Mutations of a minibinder against a putative HNH endonuclease from Tempevirinae

Target sequence, which may be one domain of the protein: MINWSDYFEYRNGILYWKVRRNGRNGGVKPGDFAGCKNEYGYVLIGFNGKLHYRHSIVWEMHNGKIPEGFVIDHKNPVCDGEEANDNIDNLRIIRHSDNLRKGCGRVRKSNTSGITGVMYNKRDDLWVASICVNSNRISKSFKSMDDAINQRMIWESEYIK

Starting minibinder, 89 residues: SERRVEIAGRPFVLRPLRRVDPRAARGIEPIRVRLTRLPDGRSRLSSRRHPRALPRLARFLAARRPGASLRFLFELPDGTRARYRITRP

Structure prediction before any mutation:
Amino acid sequence: MINWSDYFEYRNGILYWKVRRNGRNGGVKPGDFAGCKNEYGYVLIGFNGKLHYRHSIVWEMHNGKIPEGFVIDHKNPVCDGEEANDNIDNLRIIRHSDNLRKGCGRVRKSNTSGITGVMYNKRDDLWVASICVNSNRISKSFKSMDDAINQRMIWESEYIK
Amino acid sequence: SERRVEIAGRPFVLRPLRRVDPRAARGIEPIRVRLTRLPDGRSRLSSRRHPRALPRLARFLAARRPGASLRFLFELPDGTRARYRITRP
Repeated sequence: MINWSDYFEYRNGILYWKVRRNGRNGGVKPGDFAGCKNEYGYVLIGFNGKLHYRHSIVWEMHNGKIPEGFVIDHKNPVCDGEEANDNIDNLRIIRHSDNLRKGCGRVRKSNTSGITGVMYNKRDDLWVASICVNSNRISKSFKSMDDAINQRMIWESEYIK
Repeated sequence: SERRVEIAGRPFVLRPLRRVDPRAARGIEPIRVRLTRLPDGRSRLSSRRHPRALPRLARFLAARRPGASLRFLFELPDGTRARYRITRP
């Protein structure tokens, strides 16, 4: 596991390089801001040929390895492409399944997938894709949510403008 | 081997998973897709057969948190079927 504190200094949700590293565009030097904001507002930091979210590094610097099956969540959500608030007090872990919620705005209560026509049936432990075509309901069940979403998207393409 | 792709003007990461045994994919309709090389070295993922499916997927994932992903069954132009993971960066 990488010890992030060897490479970064944390101050109020911002990471600064502590070391000099060579790179394609002249690299980085101590004191430089780490990372670049993407179009969604999240900051990405290149390290050893991989991109890392600043919020993940910040959380790991304070709390250790992110548990399997979890991702970082912002208490005040990232919205409208504005830079994420990666202060440790604004970060928490959530289950991977919950990261399919909208990052900004409300998720409809009756739709656990966040997609109309894809619902979880607890009794049978199945995901059901459905669509109404000329007042007739078509449905199909799948073991995985992803397959149900796949089917719903195909039906939307075929039957809905 | 992960690949940076564009879907309906939005960036995503596409990762191939295992090729699909036809018996294991019975009852799952694949999205017939194509990858088109862009001048900047990226690839565009699109579907002529299901022209609105990938744009709809792109809008859904773009509204989610970074790292959100879905797995889809794709059929390539040569008829090969494989599962792919599409991840919002």

The target site centres on a helical stretch from Met145 to Glu158, flanked by strand residues Lys140 and Phe142 and loop residues Gly114, Ile115, Ile160 and Lys161. All structures and binding outcomes here are computed predictions, with no experimental measurement behind them. Each binder mutant is made from, and compared with, the best design so far, called the parent. The starting design cannot be placed reliably on the target.

(1) With lysine in place of Phe72 and glutamate in place of Pro77, the mutant is predicted to bind worse. The mutations put charges into strand 5 and a loop, respectively, but neither design docks reliably, so contacts offer no explanation. Both are discarded.

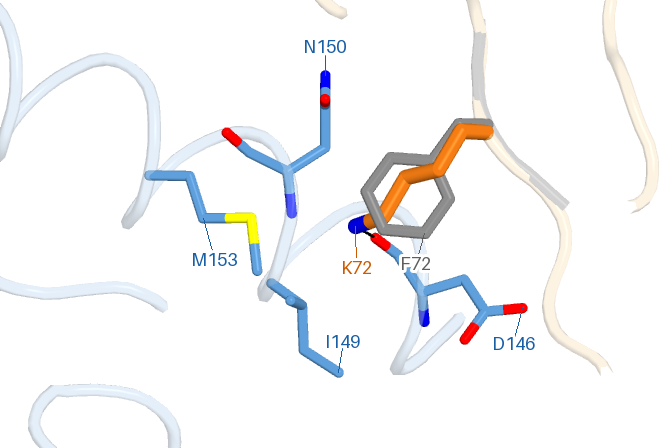
Lysine in place of Phe72 near target Asp146, Ile149, Asn150 and Met153, with the old side chain gray, the new orange and target residues blue. Dashes in these pictures mark polar contacts in a single prediction; the description keeps to bonds found in a majority of the models.

(2) Asparagine in place of Arg71 and glutamine in place of Arg83 worsen predicted binding. Strands 5 and 6 each lose a positive charge, which might matter at a site with acidic residues, although the binder's placement remains uncertain. The parent stands.

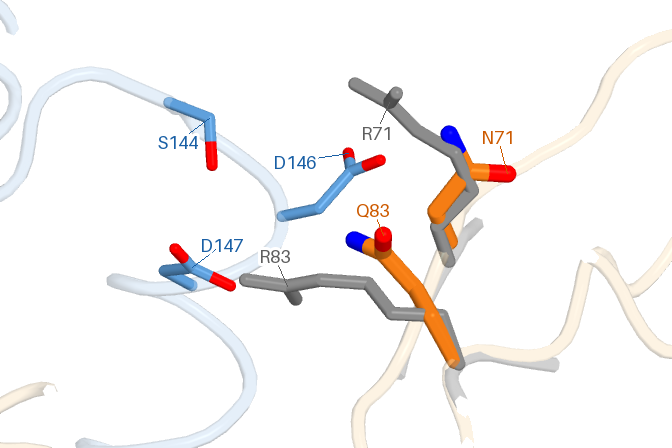
Asparagine in place of Arg71 and glutamine in place of Arg83, with target Ser144, Asp146 and Asp147.

(3) With phenylalanine in place of Leu70, the modelled interface improves. The binder now adopts a credible pose, with this strand 5 residue resting against target Asp146 and Ile149. The larger, flat ring plausibly covers that part of the helix better than leucine can. This mutant becomes the parent.

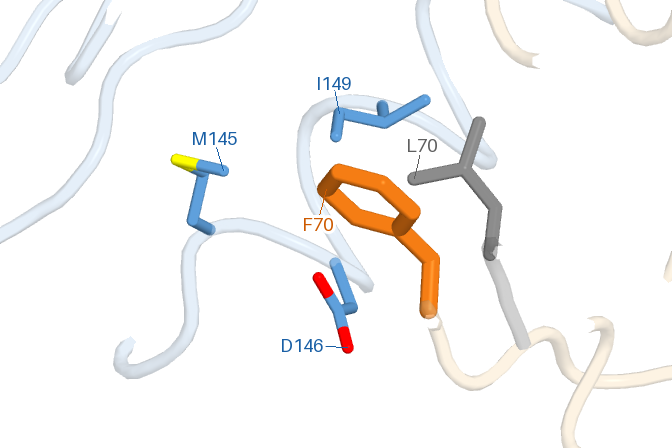
Phenylalanine in place of Leu70, with target Met145, Asp146 and Ile149.

(4) Alanine in place of Gly27 and lysine in place of Arg71 leave predicted binding about the same. Loop position 27 and strand position 71 keep their backbone hydrogen bonds to target Lys140 and Asp146, respectively. The pose shifts, and the arginine's salt bridge to Asp146 disappears, as does the hydrogen bond from binder Glu29 to target Gln151. Neither mutation is kept.

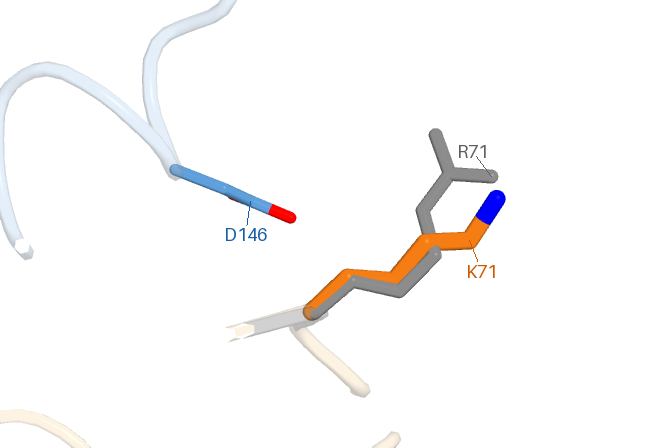
Lysine in place of Arg71, with target Asp146.

(5) Given tyrosine in place of Phe60 and serine in place of Arg83, the design is predicted to bind worse and no longer docks reliably. In the parent, Phe60 of helix 1 touches target Ile115 and Ile149, while Arg83 pairs with target Asp147. A hydroxyl among nonpolar groups, the missing charge, or both could be responsible. The parent stays.

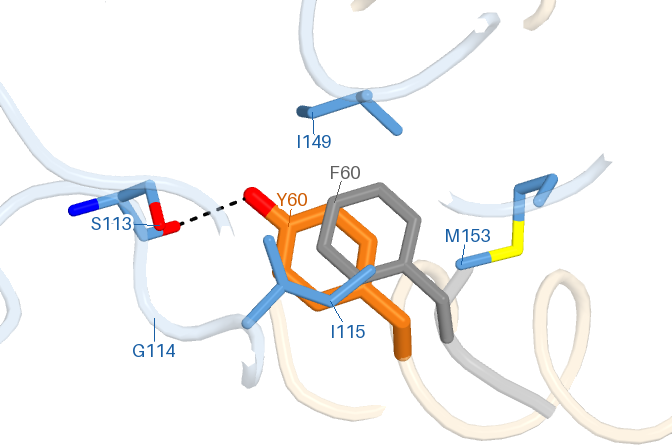
Tyrosine in place of Phe60, with target Ile115, Ile149 and Met153.

(6) Leucine in place of Ala53, with lysine in place of Arg71, improves the modelled interface. From helix 1, alanine reaches only target Met153, whereas leucine also meets Ile154 and Ser157. Lys71 lies against target Asp146, keeping the backbone bond but not the salt bridge. As the pose shifts, binder Arg52 leaves target Ser157, and binder Arg56 moves from target Met153 and Glu156 to the backbone of Ile160 and Lys161. Leucine's wider reach may contribute, but is not tested alone. Both mutations carry forward.

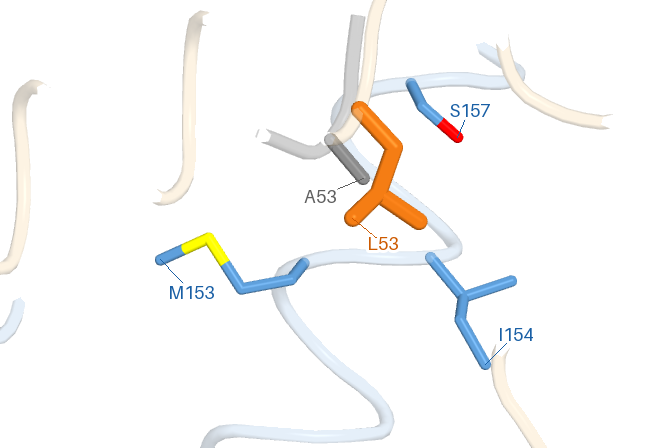
Leucine in place of Ala53, with target Met153, Ile154 and Ser157.

(7) With glutamine in place of Ile28 and methionine in place of Leu73, the modelled interface deteriorates. Loop position 28 trades packing against target Phe142 and Asp147 for a hydrogen bond to Asp147, perhaps poor compensation for the nonpolar contact. Strand position 73 keeps its backbone bond to target Asn150 despite a shifted pose. Both are dropped.

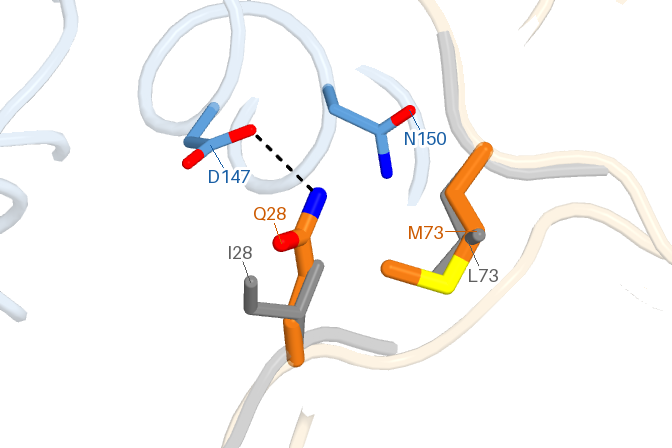
Glutamine in place of Ile28 and methionine in place of Leu73, with target Asp147 and Asn150.

(8) The mutant with methionine in place of Arg52 and valine in place of Ile86 is predicted to bind better, and becomes the parent. Helix position 52 gives up its hold on target Ser157 and Lys161, and strand position 86 has no lasting target contact either way. Binder His50 gains contact with target Ser157, while binder Leu53 loses target Met153. These changes do not readily explain the gain.

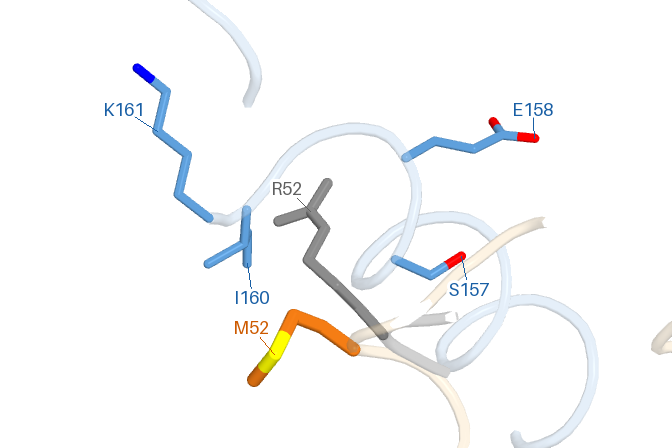
Methionine in place of Arg52, with target Ser157, Glu158, Ile160 and Lys161.

(9) Serine in place of Arg56 and leucine in place of Phe72 weaken predicted binding. Serine hydrogen-bonds to target Glu156 but lacks arginine's reach to Ile160, and leucine only grazes target Ile149 and Asn150, where the ring sits in the parent. Binder Lys71 stops packing against target Asp146, although binder Met52 picks up target Asn12. Either smaller side chain may leave the site poorly covered, and neither is retained.

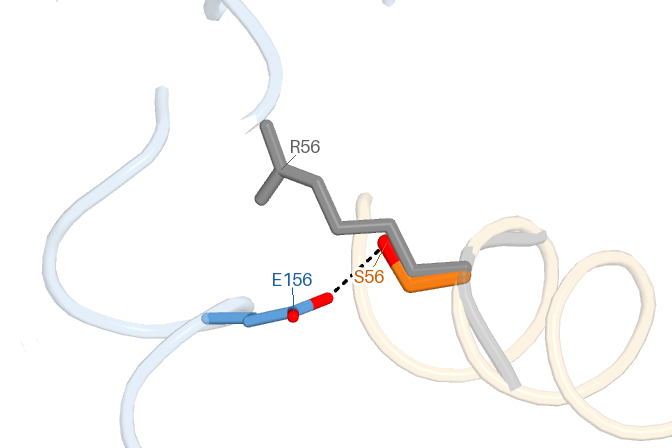
Serine in place of Arg56, with target Glu156.

(10) With leucine in place of Ile31 and asparagine in place of His50, the modelled interface improves. Both lie in loops. Leu31 preserves contact with target Asn150 and Ile154, while Asn50 replaces histidine's packing with a hydrogen bond to target Ser157, which binder Met52 now touches too. An amide may suit that serine, though the two mutations cannot be separated. Both enter the parent.

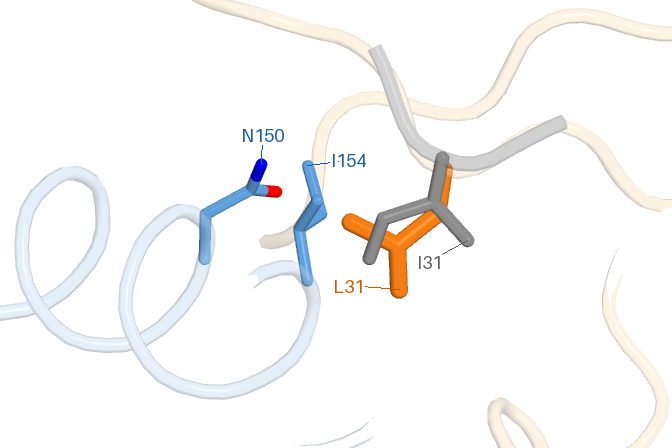
Leucine in place of Ile31, with target Asn150 and Ile154.

(11) Asparagine in place of Phe70 makes predicted binding far worse. The amide touches and hydrogen-bonds to target Asp146, but the ring's contact with Ile149 is gone. A polar bond apparently cannot substitute for covering this hydrophobic residue, and Phe70 stays.

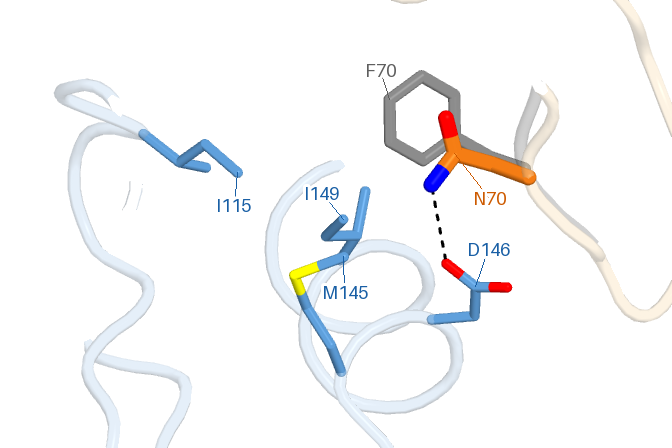
Asparagine in place of Phe70, with target Asp146 and Ile149.

(12) With lysine in place of Glu29 and histidine in place of Arg83, the modelled interface deteriorates sharply. Loop position 29 still meets target Asn150 and Ile154 but loses its hydrogen bond to Gln151, and position 83 loses its salt bridge to target Asp147. Binder Met52 and Phe70 also shed contacts, while Ile28 gains target Phe142. Either polar loss could contribute, and both mutations are rejected.

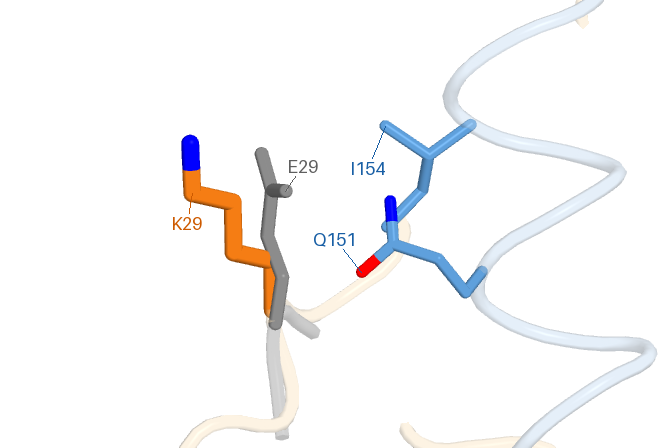
Lysine in place of Glu29, with target Gln151 and Ile154.

(13) Carrying phenylalanine in place of Arg56 and asparagine in place of Phe70, this mutant is predicted to bind far worse. Phe56 lies against target Glu156, Ser157 and Ile160 without arginine's hydrogen bond, and Asn70 again misses target Ile149. Because Asn70 alone is very costly in mutant 11, the effect of Phe56 is unclear. The parent is unchanged.

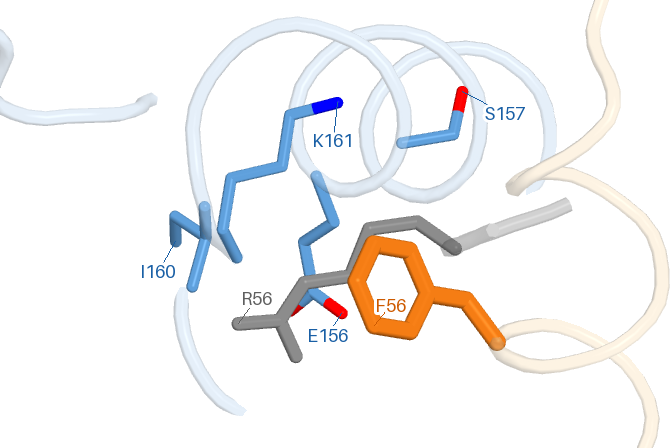
Phenylalanine in place of Arg56, with target Glu156, Ser157 and Ile160.

(14) Tryptophan in place of Phe60 greatly worsens predicted binding. Both rings contact target Ile115, Ile149 and Met153, so the partners alone do not explain the drop. The bulkier indole may fit this hydrophobic patch badly. Phe60 is kept.

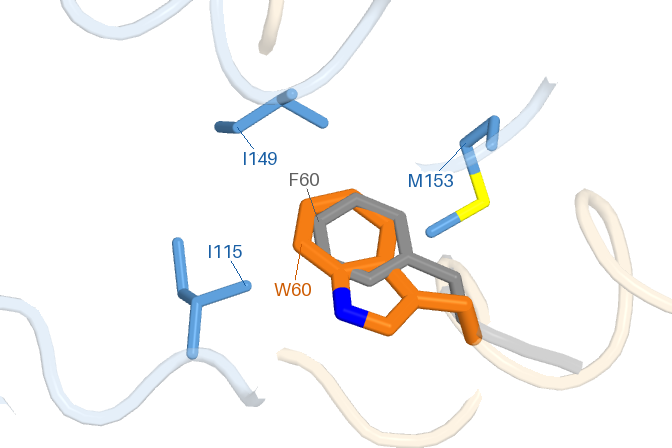
Tryptophan in place of Phe60, with target Ile115, Ile149 and Met153.

(15) With threonine in place of Lys71, the modelled interface is essentially unchanged. Both residues touch target Asp146 and bond to it through their backbone, which suggests that the main chain matters more here than the charge. The parent retains lysine.

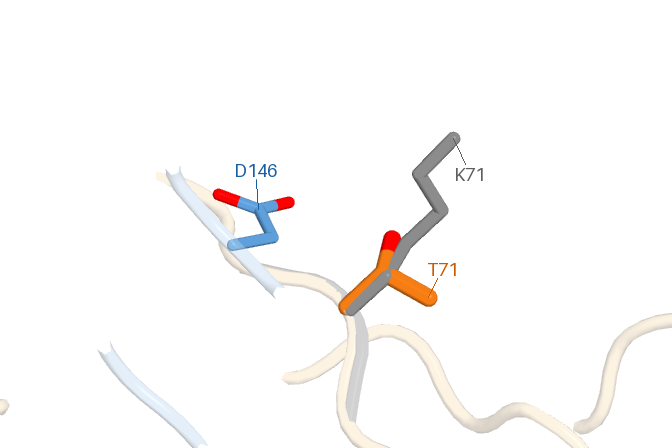
Threonine in place of Lys71, with target Asp146.

(16) Tryptophan in place of Phe70 and threonine in place of Leu73 yield a mutant predicted to bind much worse. Trp70 keeps target Ile149 but exchanges Asp146 for Ile115 and Met145, while Thr73 preserves the backbone bond to target Asn150. The ring may be oversized, or threonine may unsettle the binder's own packing. Neither carries forward.

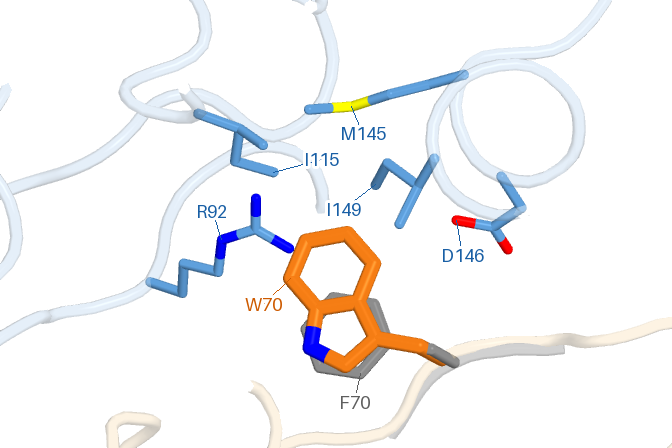
Tryptophan in place of Phe70, with target Ile115, Met145, Asp146 and Ile149.

(17) With tyrosine in place of Leu31 and arginine in place of Lys71, the modelled interface deteriorates severely, leaving no dependable pose. Earlier parents accommodate Arg71 beside target Asp146, so crowding by tyrosine where leucine meets target Asn150 and Ile154 is a possible, unproven cause. Both are discarded.

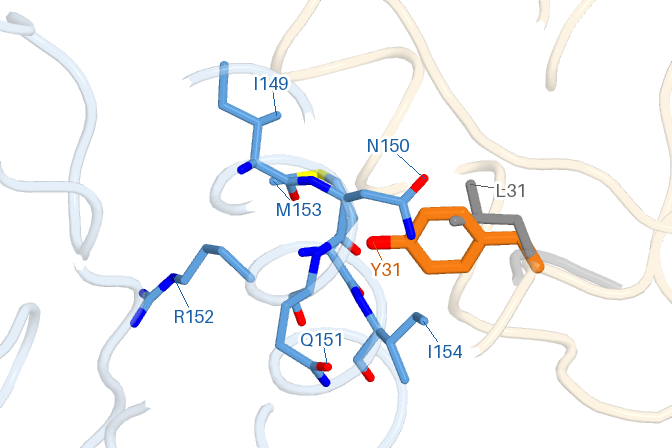
Tyrosine in place of Leu31, with target residues Ile149 to Ile154.

(18) Glutamine in place of Phe60 and glycine in place of Arg64 make predicted binding far worse, and docking becomes uncertain. Glutamine removes the ring facing target Ile115, Ile149 and Met153. Arg64 only brushes target Gly114 and Ile115, but glycine could loosen its loop, so either mutation may contribute. The parent stands.

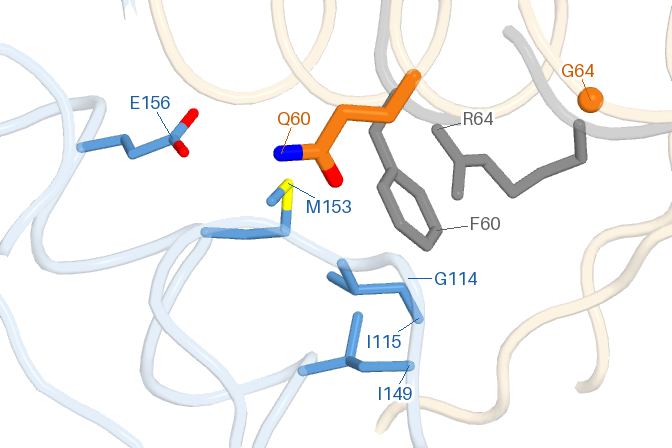
Glutamine in place of Phe60 and glycine in place of Arg64, with target Gly114, Ile115, Ile149 and Met153.

The best design overall is mutant 10, which is predicted to bind far better than the start and has a confidently modelled interface. It has acquired Leu31, Asn50, Met52, Leu53, Phe70, Lys71 and Val86.

Final sequence: SERRVEIAGRPFVLRPLRRVDPRAARGIEPLRVRLTRLPDGRSRLSSRRNPMLLPRLARFLAARRPGASFKFLFELPDGTRARYRVTRP

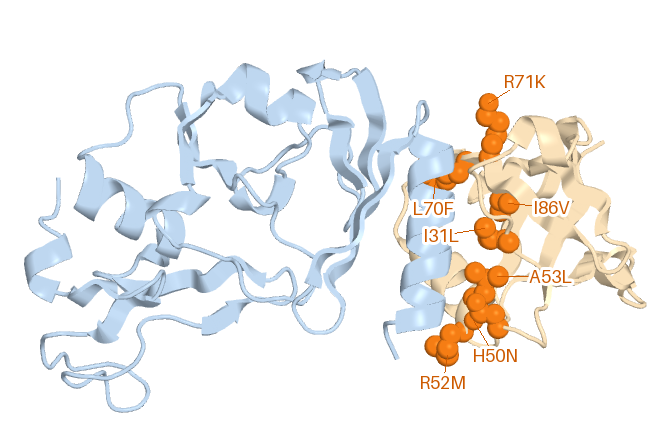
The final complex, with the target pale blue, the binder pale orange and side chains that differ from the start as orange spheres.

The predictions favor a binder that covers target Ile115, Ile149 and Met153 with closely fitting nonpolar side chains: phenylalanines at binder positions 60, 70 and 72, supported by Leu57. Single mutations give the clearest evidence, preferring phenylalanine to leucine or asparagine at 70 and to tryptophan at 60. Aliphatic residues at binder positions 28, 31, 52 and 53 extend the packing along the target helix.

Around this centre, the favored design pairs binder Arg83 with target Asp147, Glu29 with target Gln151, Asn50 with target Ser157, and Arg56 with the backbone of target Ile160, although these preferences rest on double mutants. Binder positions 27, 29, 71 and 73 supply backbone hydrogen bonds, and 71 accepts lysine or threonine. The predictions argue against exchanging nonpolar packing for a hydrogen bond, against enlarging the central rings and, less certainly, against a bulky residue at 31 or the loss of either arginine.